# Recognizing the strands of a YbbR family protein with an antibody

An exposed stretch of β-strand poses a mixed chemical problem. Its backbone offers hydrogen bonds with strict geometry, while its side chains set nonpolar patches beside charges that are costly to remove from water. Here that surface belongs to a YbbR family protein from Halanaerobium, possibly a single domain of it, and the binder is an antibody Fv. Every structure and binding outcome described is computed, and none is measured.

Target sequence: MFSLTENQKKLILAFFIAVLLWGYASNQTANFLNYVEEQAASFLVDVETKNLPQKYEIKSKSVERAVVRIDYISYFTKINKSEIKAYIDLQQVEPGDNMKIIEVDLPASAKLLGVDPGYMIVNIAKKIEEKDK

Starting antibody: VH: EVQLVQSGAEVKKPGASVKVSCKASGYNITNYPMHWVRQAPGQGLEWIGYILLPLGKTTYRRKFQGRVTMTADTSTSTVYMELSSLRSEDTAVYYCARLEGSPTAFAYWGQGTLVTVSS VL: DVQVTQSPSSLSASVGDRVTITCRSSQSENEIIDDNLLSWYLHKPGKAPQLLIYETSKRASGVPDRFSGSGSGTDFTLTISSLQPEDFATYYCQQFNNFQETFGQGTKVEIK

Here is the predicted structure of the unmutated complex.
């Protein structure tokens, strides 16, 4: 018995088209996932200082640079270490040794895997010409 | 000037532990990590790990994880490396080392401590 | 983990010779390591290792001009432009990656 109504023929055709589209979309999704890989990268970057109050000066820093390791999507992210910013915030410091966590700013398509060292010691002193009472 | 002076040679039996000291002078040990590197006879240099003060964060090469412990005494400016469950392949000269200029390159080295593991 | 392979394993040379030692990183195709995470050391028996070159091409303090480093990607070179009697030693490259330091197996430079 192979007699079908027009609606049954349309339903069978729609189902067949949906199966083909699903198969095509599934294949394209798999191919896209194969081309979009996360890649690890390690960069040696300078550690900048920010927000040091004018009454203070930096006497010494335990490190000047840090290794930043990232995970990034190669299609969207240019691998350029100039886009990686490492810094310490010195807004809240006291004279003497201060331990500061090294903070990292990354492009949106990268995520931080680690920083070595993760923190540093900054020795702070009052400027000679300034009296703090 | 920076100087790293290590403890003397040691002879140990398999299964024992050894604790090597590294006394630092010329800088504050809380400001720089202390690394340890060894060289077995006839072999190349092998990095073991480091300790970073003041928090005492340690990072060890996976091969040594569970057998190595690094500690420090800031009052004596001394860093220690203890290696447990010793085997004959742990026979080596052990060096402490400190970075300078680069966060990954060792500019200062101790004189080395020979640890011999034999029955 | 990164493996670092030196070539040659040993060489014989005369005073005044130009010596070239190479270092190759096994970094995977899914991993990029900053060129400046590569250093070179000199090691003589009975002495501590001595840093020669850091950040690929920068000479450490007190290191003579005859030592130079270069390279990028996976291939790095230490060159001694005119070998001197004190340069007979074992040379190591070192690369930092994934929070670990890895040394090459060493290159022994012997007097011919």
């Amino acid at each position: 018995m192979f007699s079908l109504t027009e609606n049954q023929k349309k339903l069978i055709l729609a189902f067949f088209i949906a199966v083909l589209l699903w198969g095509y979309a599934s294949n394209q999704t798999a191919n896209f996932l194969n081309y979009v890989e996360e890649q690890a990268a390690s960069f040696l970057v300078d550690v900048e200082t920010k927000n040091l109050p004018q009454k203070y000066e930096i006497k010494s820093k335990s490190v000047e640079r840090a290794v930043v390791r990232i995970d990034y999507i190669s299609y969207f992210t240019k691998i350029n270490k100039s886009e990686i910013k490492a810094y310490i915030d010195l807004q809240q410091v006291e004279p003497g040794d201060n331990m500061k966590i090294i903070e990292v700013d990354l492009p949106a398509s990268a995520k931080l895997l680690g920083v070595d060292p993760g923190y540093m010691i900054v020795n702070i002193a009052k400027k000679i010409e300034e009296k703090d009472k | 000037e920076v100087q790293l002076v290590q403890s003397g040679a040691e002879v140990k039996k398999p299964g024992a532990s050894v604790k090597v000291s590294c006394k630092a002078s010329g800088y504050n040990i809380t400001n720089y990590p202390m690394h340890w590197v060894r060289q077995a006879p006839g072999q190349g240099l092998e990095w073991i790990g480091y300790i970073l003060l003041p928090l005492g964060k340690t990072t060890y090469r996976r091969k040594f994880q569970g057998r190595v412990t690094m500690t420090a005494d800031t009052s004596t400016s001394t860093v220690y490396m203890e290696l447990s469950s010793l085997r004959s392949e742990d026979t080596a000269v052990y060096y402490c080392a400190r970075l300078e200029g680069s966060p990954t390159a060792f500019a200062y080295w101790g004189q080395g401590t020979l640890v011999t593991v034999s029955s | 983990d990164v493996q670092v392979t030196q070539s040659p394993s040993s060489l014989s040379a005369s005073v005044g010779d130009r010596v070239t030692i190479t270092c190759r990183s096994s970094q995977s195709e899914n991993e990029i390591i900053d060129d400046n995470l590569l250093s070179w050391y000199l090691h003589k028996p009975g002495k501590a290792p001595q840093l020669l070159i850091y950040e690929t091409s920068k000479r450490a303090s007190g290191v003579p001009d005859r030592f130079s480093g270069s390279g990028s990607g996976t291939d790095f070179t230490l060159t001694i432009s005119s070998l001197q009697p004190e340069d007979f030693a074992t040379y190591y490259c070192q690369q930092f990656n994934n929070f670990q330091e890895t040394f090459g197996q060493g290159t022994k430079v012997e007097i011919k």

Numbering runs sequentially along each chain, without an antibody numbering scheme. Binder residues are marked heavy or light, and unmarked residues belong to the target. Each round makes several swaps in the parent, the best design so far, and is compared with it.

## The light-chain loops around R69 and D116

At the start, light CDR-L1 pairs with the backbone of A40 and S42, while CDR-L3 reaches V67, R69 and D116. The heavy loops meet L44, R65 and the area around Y119.

Round 1, heavy Y32T with light E31W/N98E, is predicted to weaken binding. Light E31 trades its salt bridge to R69 for tryptophan packing against A40 and A41. Light N98 gives up a hydrogen bond to the same arginine, which the incoming glutamate only grazes, and heavy position 32 loses a faint contact with S62. Leaving R69 without its polar partners is a plausible cost. The parent stays.

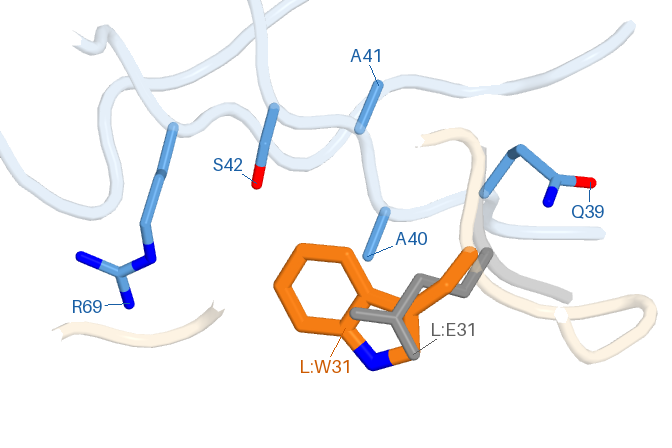
Light E31W is shown near target A40, A41 and R69, with the old side chain gray, the new one orange and target residues blue. Only one of the repeated predictions is pictured each time, with dashes for its possible hydrogen bonds; only those that persist from model to model count as bonds in the text.

In round 2, heavy E100G with light F96Y/E101W, computed binding goes up. Light Y96 keeps an aromatic ring against V67 and D116 and adds a hydrogen bond to D116, while heavy Y50 loses its own. The other swaps remove glutamates that had no stable target contact, perhaps easing repulsion near D116. Elsewhere, heavy N31 gains a hydrogen bond to D97. The contributions cannot be separated, and all three swaps enter the parent.

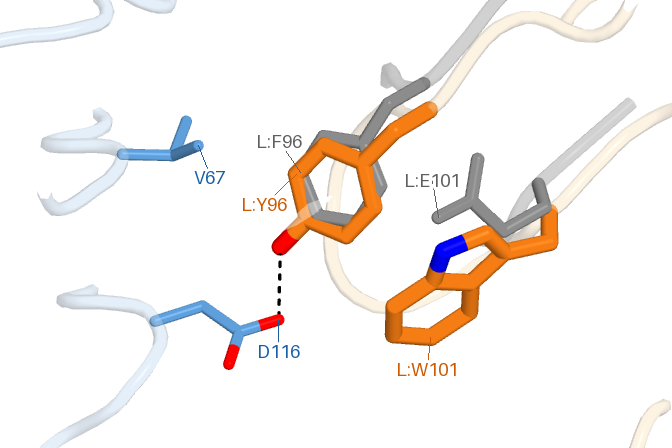
Light F96Y/E101W is shown with target V67 and D116.

## The strand from Q39 to L44

Round 3 makes light N30H/W101Y, and computed binding is essentially unchanged. Light position 30 holds A40 through its backbone, which histidine can do as well as asparagine. At light position 101, either aromatic residue merely brushes D116. Neither swap is kept.

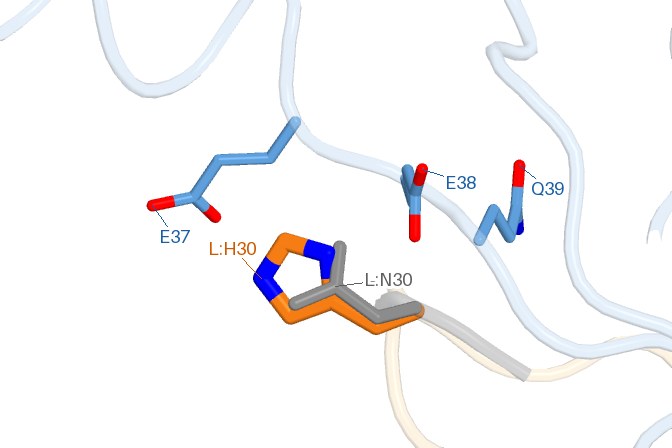
Light N30H is shown beside target E37, E38 and Q39.

With heavy G101P/T104N and light I32D in round 4, the modelled interface deteriorates sharply. Light D32 retains the backbone bonds to A40 and S42 and forms a salt bridge with K78, but loses the isoleucine's packing against Q39. The heavy positions have only marginal contacts before or after, so contacts alone explain little. Desolvating the aspartate may be expensive, or proline may constrain CDR-H3 unfavorably. The swaps are dropped.

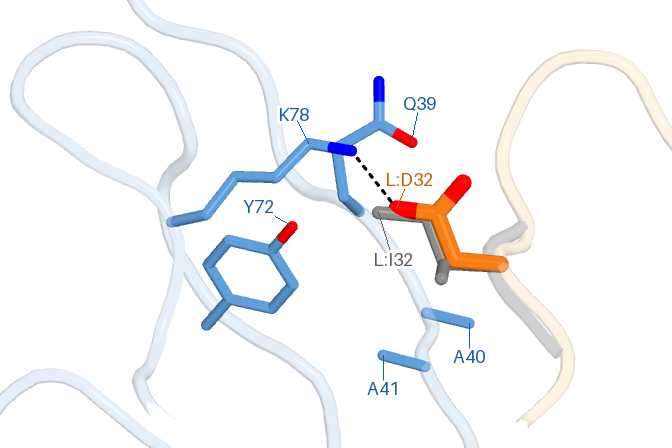
Light I32D is shown among target Q39, A41, Y72 and K78.

Round 5, light N30S/D34S, lowers computed binding. Light S30 preserves the backbone bond to A40. Light S34 still pairs with S42 and lies against F43, but lacks the aspartate's salt bridge to K81, its hydrogen bond to the L44 backbone and its packing there. A short, neutral serine seems a poor substitute for that carboxylate, and the parent stands.

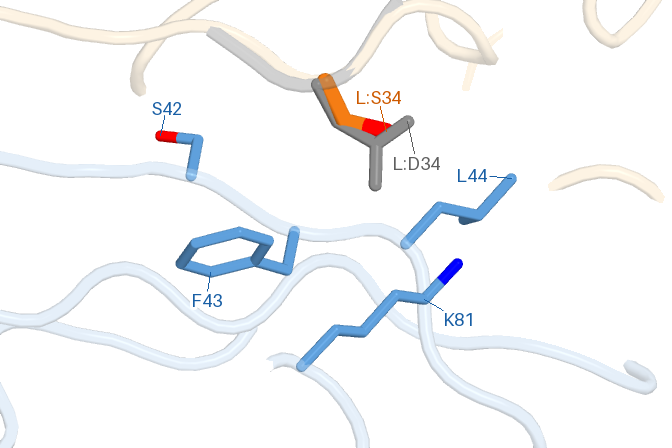
Light D34S is shown with target S42, F43, L44 and K81.

## The central face at L44 and V67

Heavy P103G and light N98L, in round 6, are predicted to weaken binding greatly. Light L98 extends its packing from R69 to G114, V115 and D116. Heavy G103, however, loses the proline's contacts with L44 and R65, and heavy N31 lets go of D97 and I121. Glycine may leave CDR-H3 too flexible and poorly packed, although the leucine could share the blame. Both are set aside.

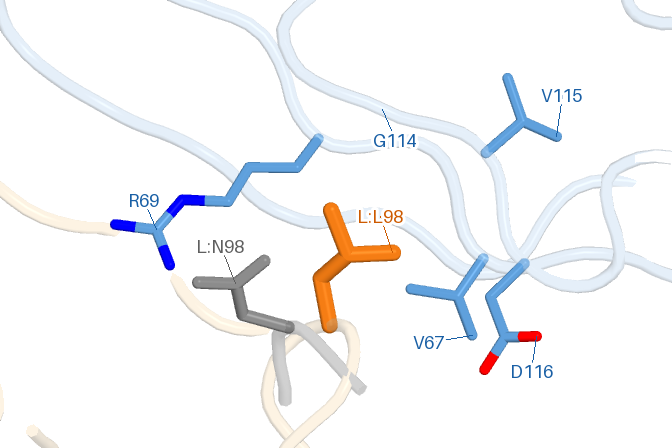
Light N98L is shown near target R69, G114, V115 and D116.

Round 7 combines heavy L52Y with light N30T/Y96S, and computed binding goes down. Heavy Y52 adds packing against P117 and a hydrogen bond to the Y119 backbone, and light T30 adds one to Q39. Light S96, by contrast, no longer reaches V67 or D116. Losing the aromatic ring probably outweighs those gains, and the parent is retained.

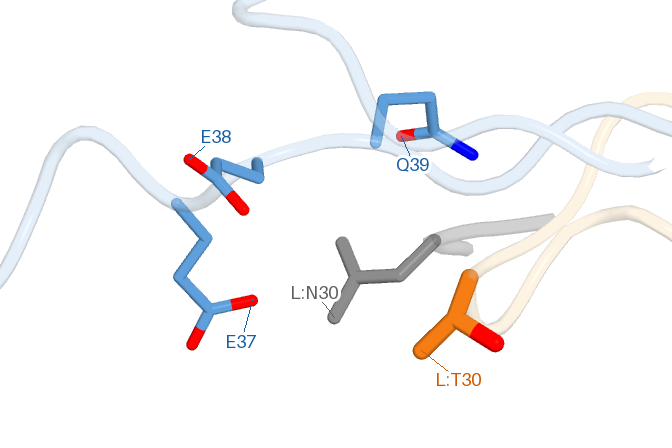
Light N30T is shown alongside target E37, E38 and Q39.

In round 8, light E31K/D34P/N97D, the modelled interface deteriorates severely. No reliable binding geometry emerges, so only the parent's contacts can suggest why. Lysine puts a positive charge where light E31 paired with R69. Proline removes both the carboxylate that met K81 and a backbone NH in the strand-pairing segment, and aspartate alters a hydrogen-bond partner of S42. None is carried forward.

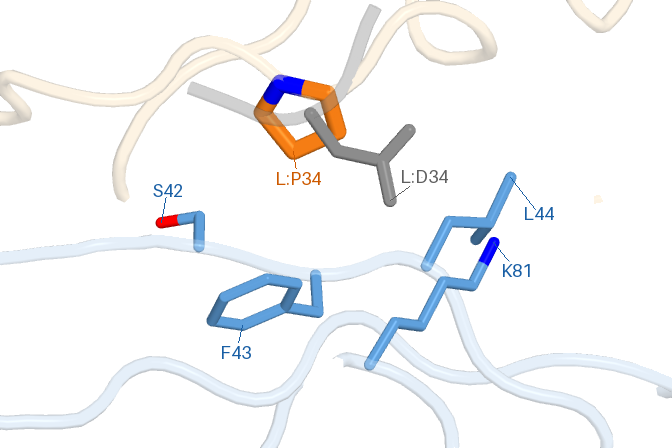
Light D34P is shown with target S42, F43, L44 and K81.

Computed binding falls steeply in round 9, which makes heavy P103N with light D34S/L37V. This variant also cannot be placed with confidence. In the parent, heavy P103, light D34 and light L37 all lie against L44, and the leucine also covers V67. Smaller or more polar replacements may erode that shared packing while removing the salt bridge to K81. The parent remains.

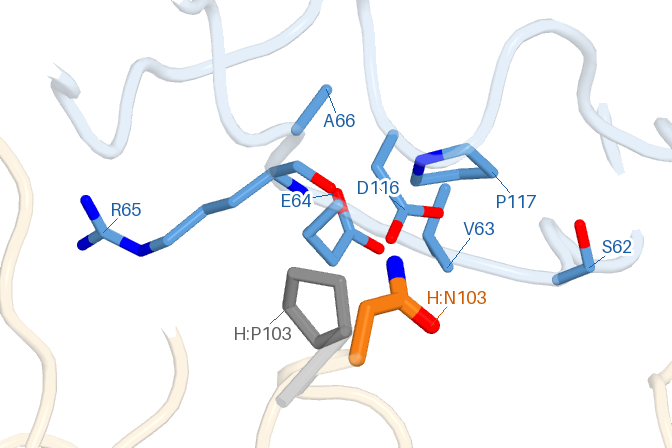
Heavy P103N, overlaid on the earlier design's pose, is shown near target R65, A66, D116 and P117.

## The R65 strand and the surrounding loops

Round 10, heavy A105Y with light T56L, is predicted to strengthen binding. Direct contacts hardly account for it, since heavy Y105 only skims R65 and light position 56 has no persistent target contact either way. The changes appear nearby: heavy G101 gains a backbone-to-backbone hydrogen bond with R65, heavy S102 settles against that arginine, and heavy P103 shifts from L44 and R65 toward V67. The pair may support a better-fitting CDR-H3 conformation. Both swaps join the parent.

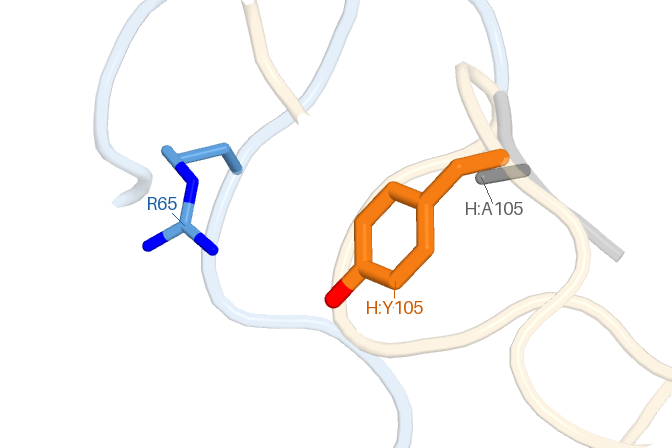
Heavy A105Y is shown beside target R65.

Round 11 introduces heavy P54W and light L37N/F99N, and computed binding drops a long way, with no dependable model of the complex. Light L37 and light F99 previously covered V67 and D116, respectively, and small polar amides would probably replace that surface poorly. Tryptophan also adds bulk where heavy P54 only brushed Y119. The swaps are discarded.

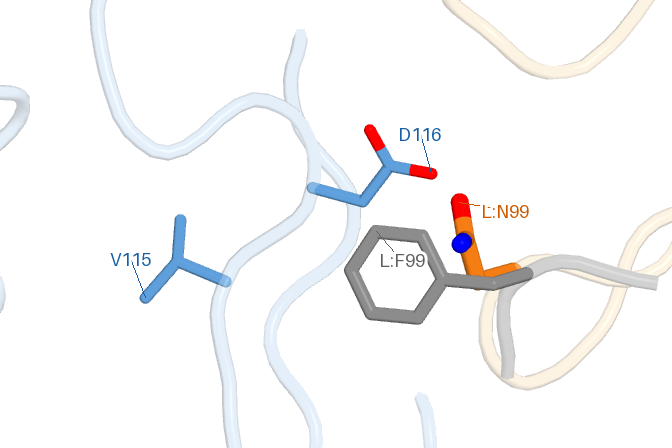
Light F99N, overlaid on the earlier design's pose, is shown with target V115 and D116.

With heavy N31F/S102E and light D34V in round 12, the modelled interface deteriorates. Heavy F31 touches D97 and I121 but loses the hydrogen bond to D97, while heavy E102 adds packing against L44. Light V34 loses the bonds to S42, L44 and K81, and light I32 and light N97 also lose their hydrogen bonds to S42. This suggests a loosening of the strand pairing, although the heavy swaps may contribute. The parent is unchanged.

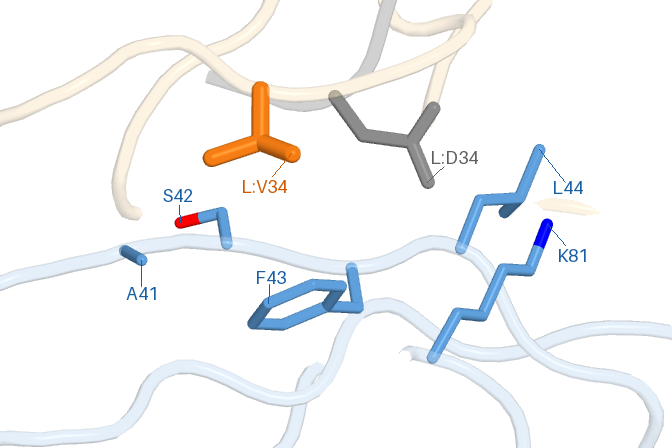
Light D34V is shown among target S42, F43, L44 and K81.

Round 13, heavy Y105D with light Y96F, is predicted to weaken binding substantially and gives no trustworthy pose. Phenylalanine removes the hydroxyl available to D116, and aspartate replaces the ring near R65. The starting design has a defined interface with light F96, so the hydroxyl alone seems an incomplete explanation. The new charge may unsettle CDR-H3, even with an arginine nearby. Neither swap is adopted.

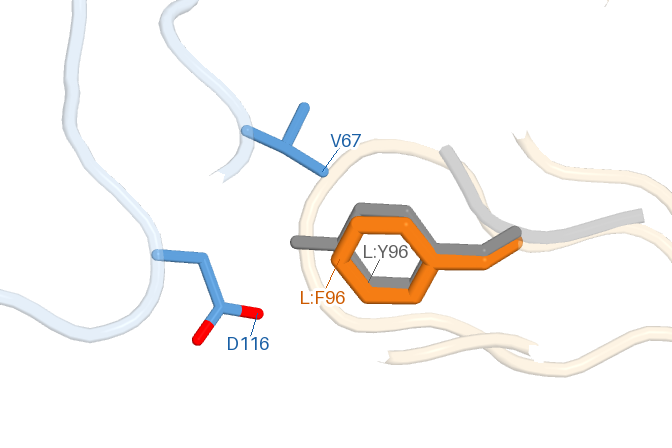
Light Y96F, overlaid on the earlier design's pose, is shown with target V67 and D116.

In round 14, heavy S102W with light K58Q, computed binding goes down markedly. Light Q58 removes a positive charge near R65, ordinarily a favorable change. Heavy W102, however, leaves R65 for V63, D116 and P117, and heavy G101 loses its backbone bonds with E64 and R65. The bulky indole appears to pull the loop off that strand. The parent is kept.

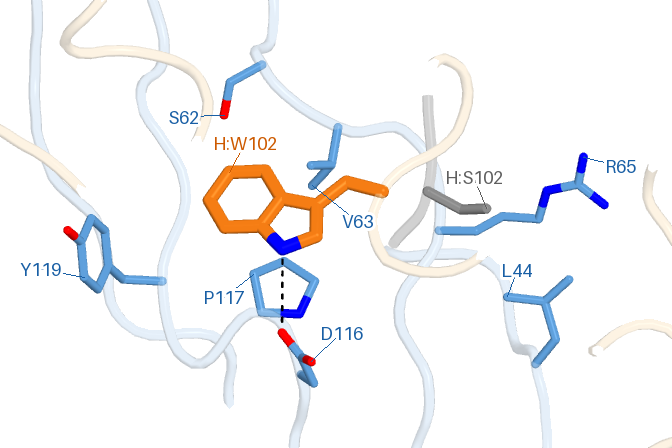
Heavy S102W is shown among target V63, R65, D116 and P117.

Round 15, heavy G101L with light N30S/N36E, leaves computed binding about level. Heavy L101 preserves the backbone bonds to E64 and R65 and adds packing against E64, while light S30 still pairs with A40. Light E36 stays against L44 and gains salt bridges to R65 and K81, as light E55 loses its packing against R65. The new contacts bring no evident net benefit, perhaps because desolvation offsets them, and the swaps are not retained.

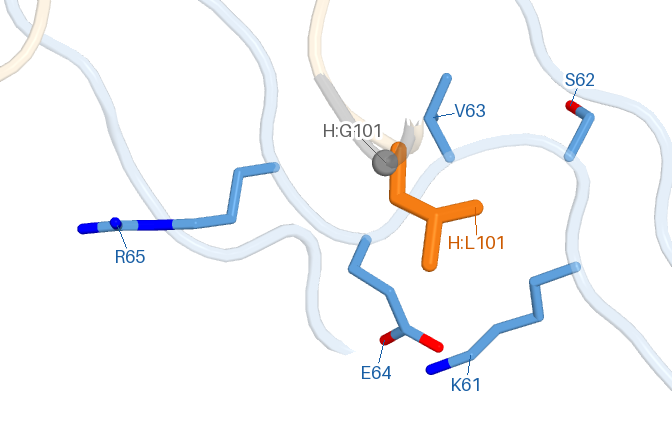
Heavy G101L is shown along the target segment from K61 to R65.

## The interface as a whole

The best design in the series is the parent from round 10, carrying heavy E100G/A105Y and light T56L/F96Y/E101W. Its predicted binding is far stronger than that of the start, and its interface is modelled with confidence.

Final antibody: VH: EVQLVQSGAEVKKPGASVKVSCKASGYNITNYPMHWVRQAPGQGLEWIGYILLPLGKTTYRRKFQGRVTMTADTSTSTVYMELSSLRSEDTAVYYCARLGGSPTYFAYWGQGTLVTVSS VL: DVQVTQSPSSLSASVGDRVTITCRSSQSENEIIDDNLLSWYLHKPGKAPQLLIYELSKRASGVPDRFSGSGSGTDFTLTISSLQPEDFATYYCQQYNNFQWTFGQGTKVEIK

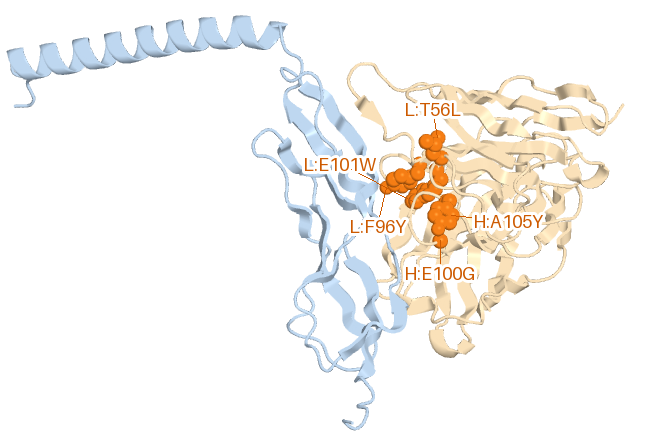
The final complex is shown with the target pale blue, the binder pale orange and side chains that differ from the start as orange spheres.

The predictions favor a binder that pairs backbone with backbone in two regions: light positions 30, 32 and 34 along A40 and S42, and heavy position 101 along E64 and R65. Some side chains there can vary, with histidine or serine tolerated at light 30 and leucine at heavy 101. Carboxylates at light 31, 34 and 55 meet R69, K81 and R65, respectively. Light I32, light L37, light F99 and heavy P103 supply nonpolar packing, and light Y96 offers both a ring for V67 and a hydroxyl for D116. Around CDR-H3, the favored combination has a small residue at heavy 102, with tyrosine at heavy 105 and leucine at light 56.

Because the swaps come in groups, these preferences remain inferences. The predictions disfavor variants that replace light D34, exchange nonpolar packing residues for small or polar ones, put proline in the backbone-pairing segments, or crowd heavy 102. They favor preserving the strand pairing and its supporting side chains over adding contacts at their expense.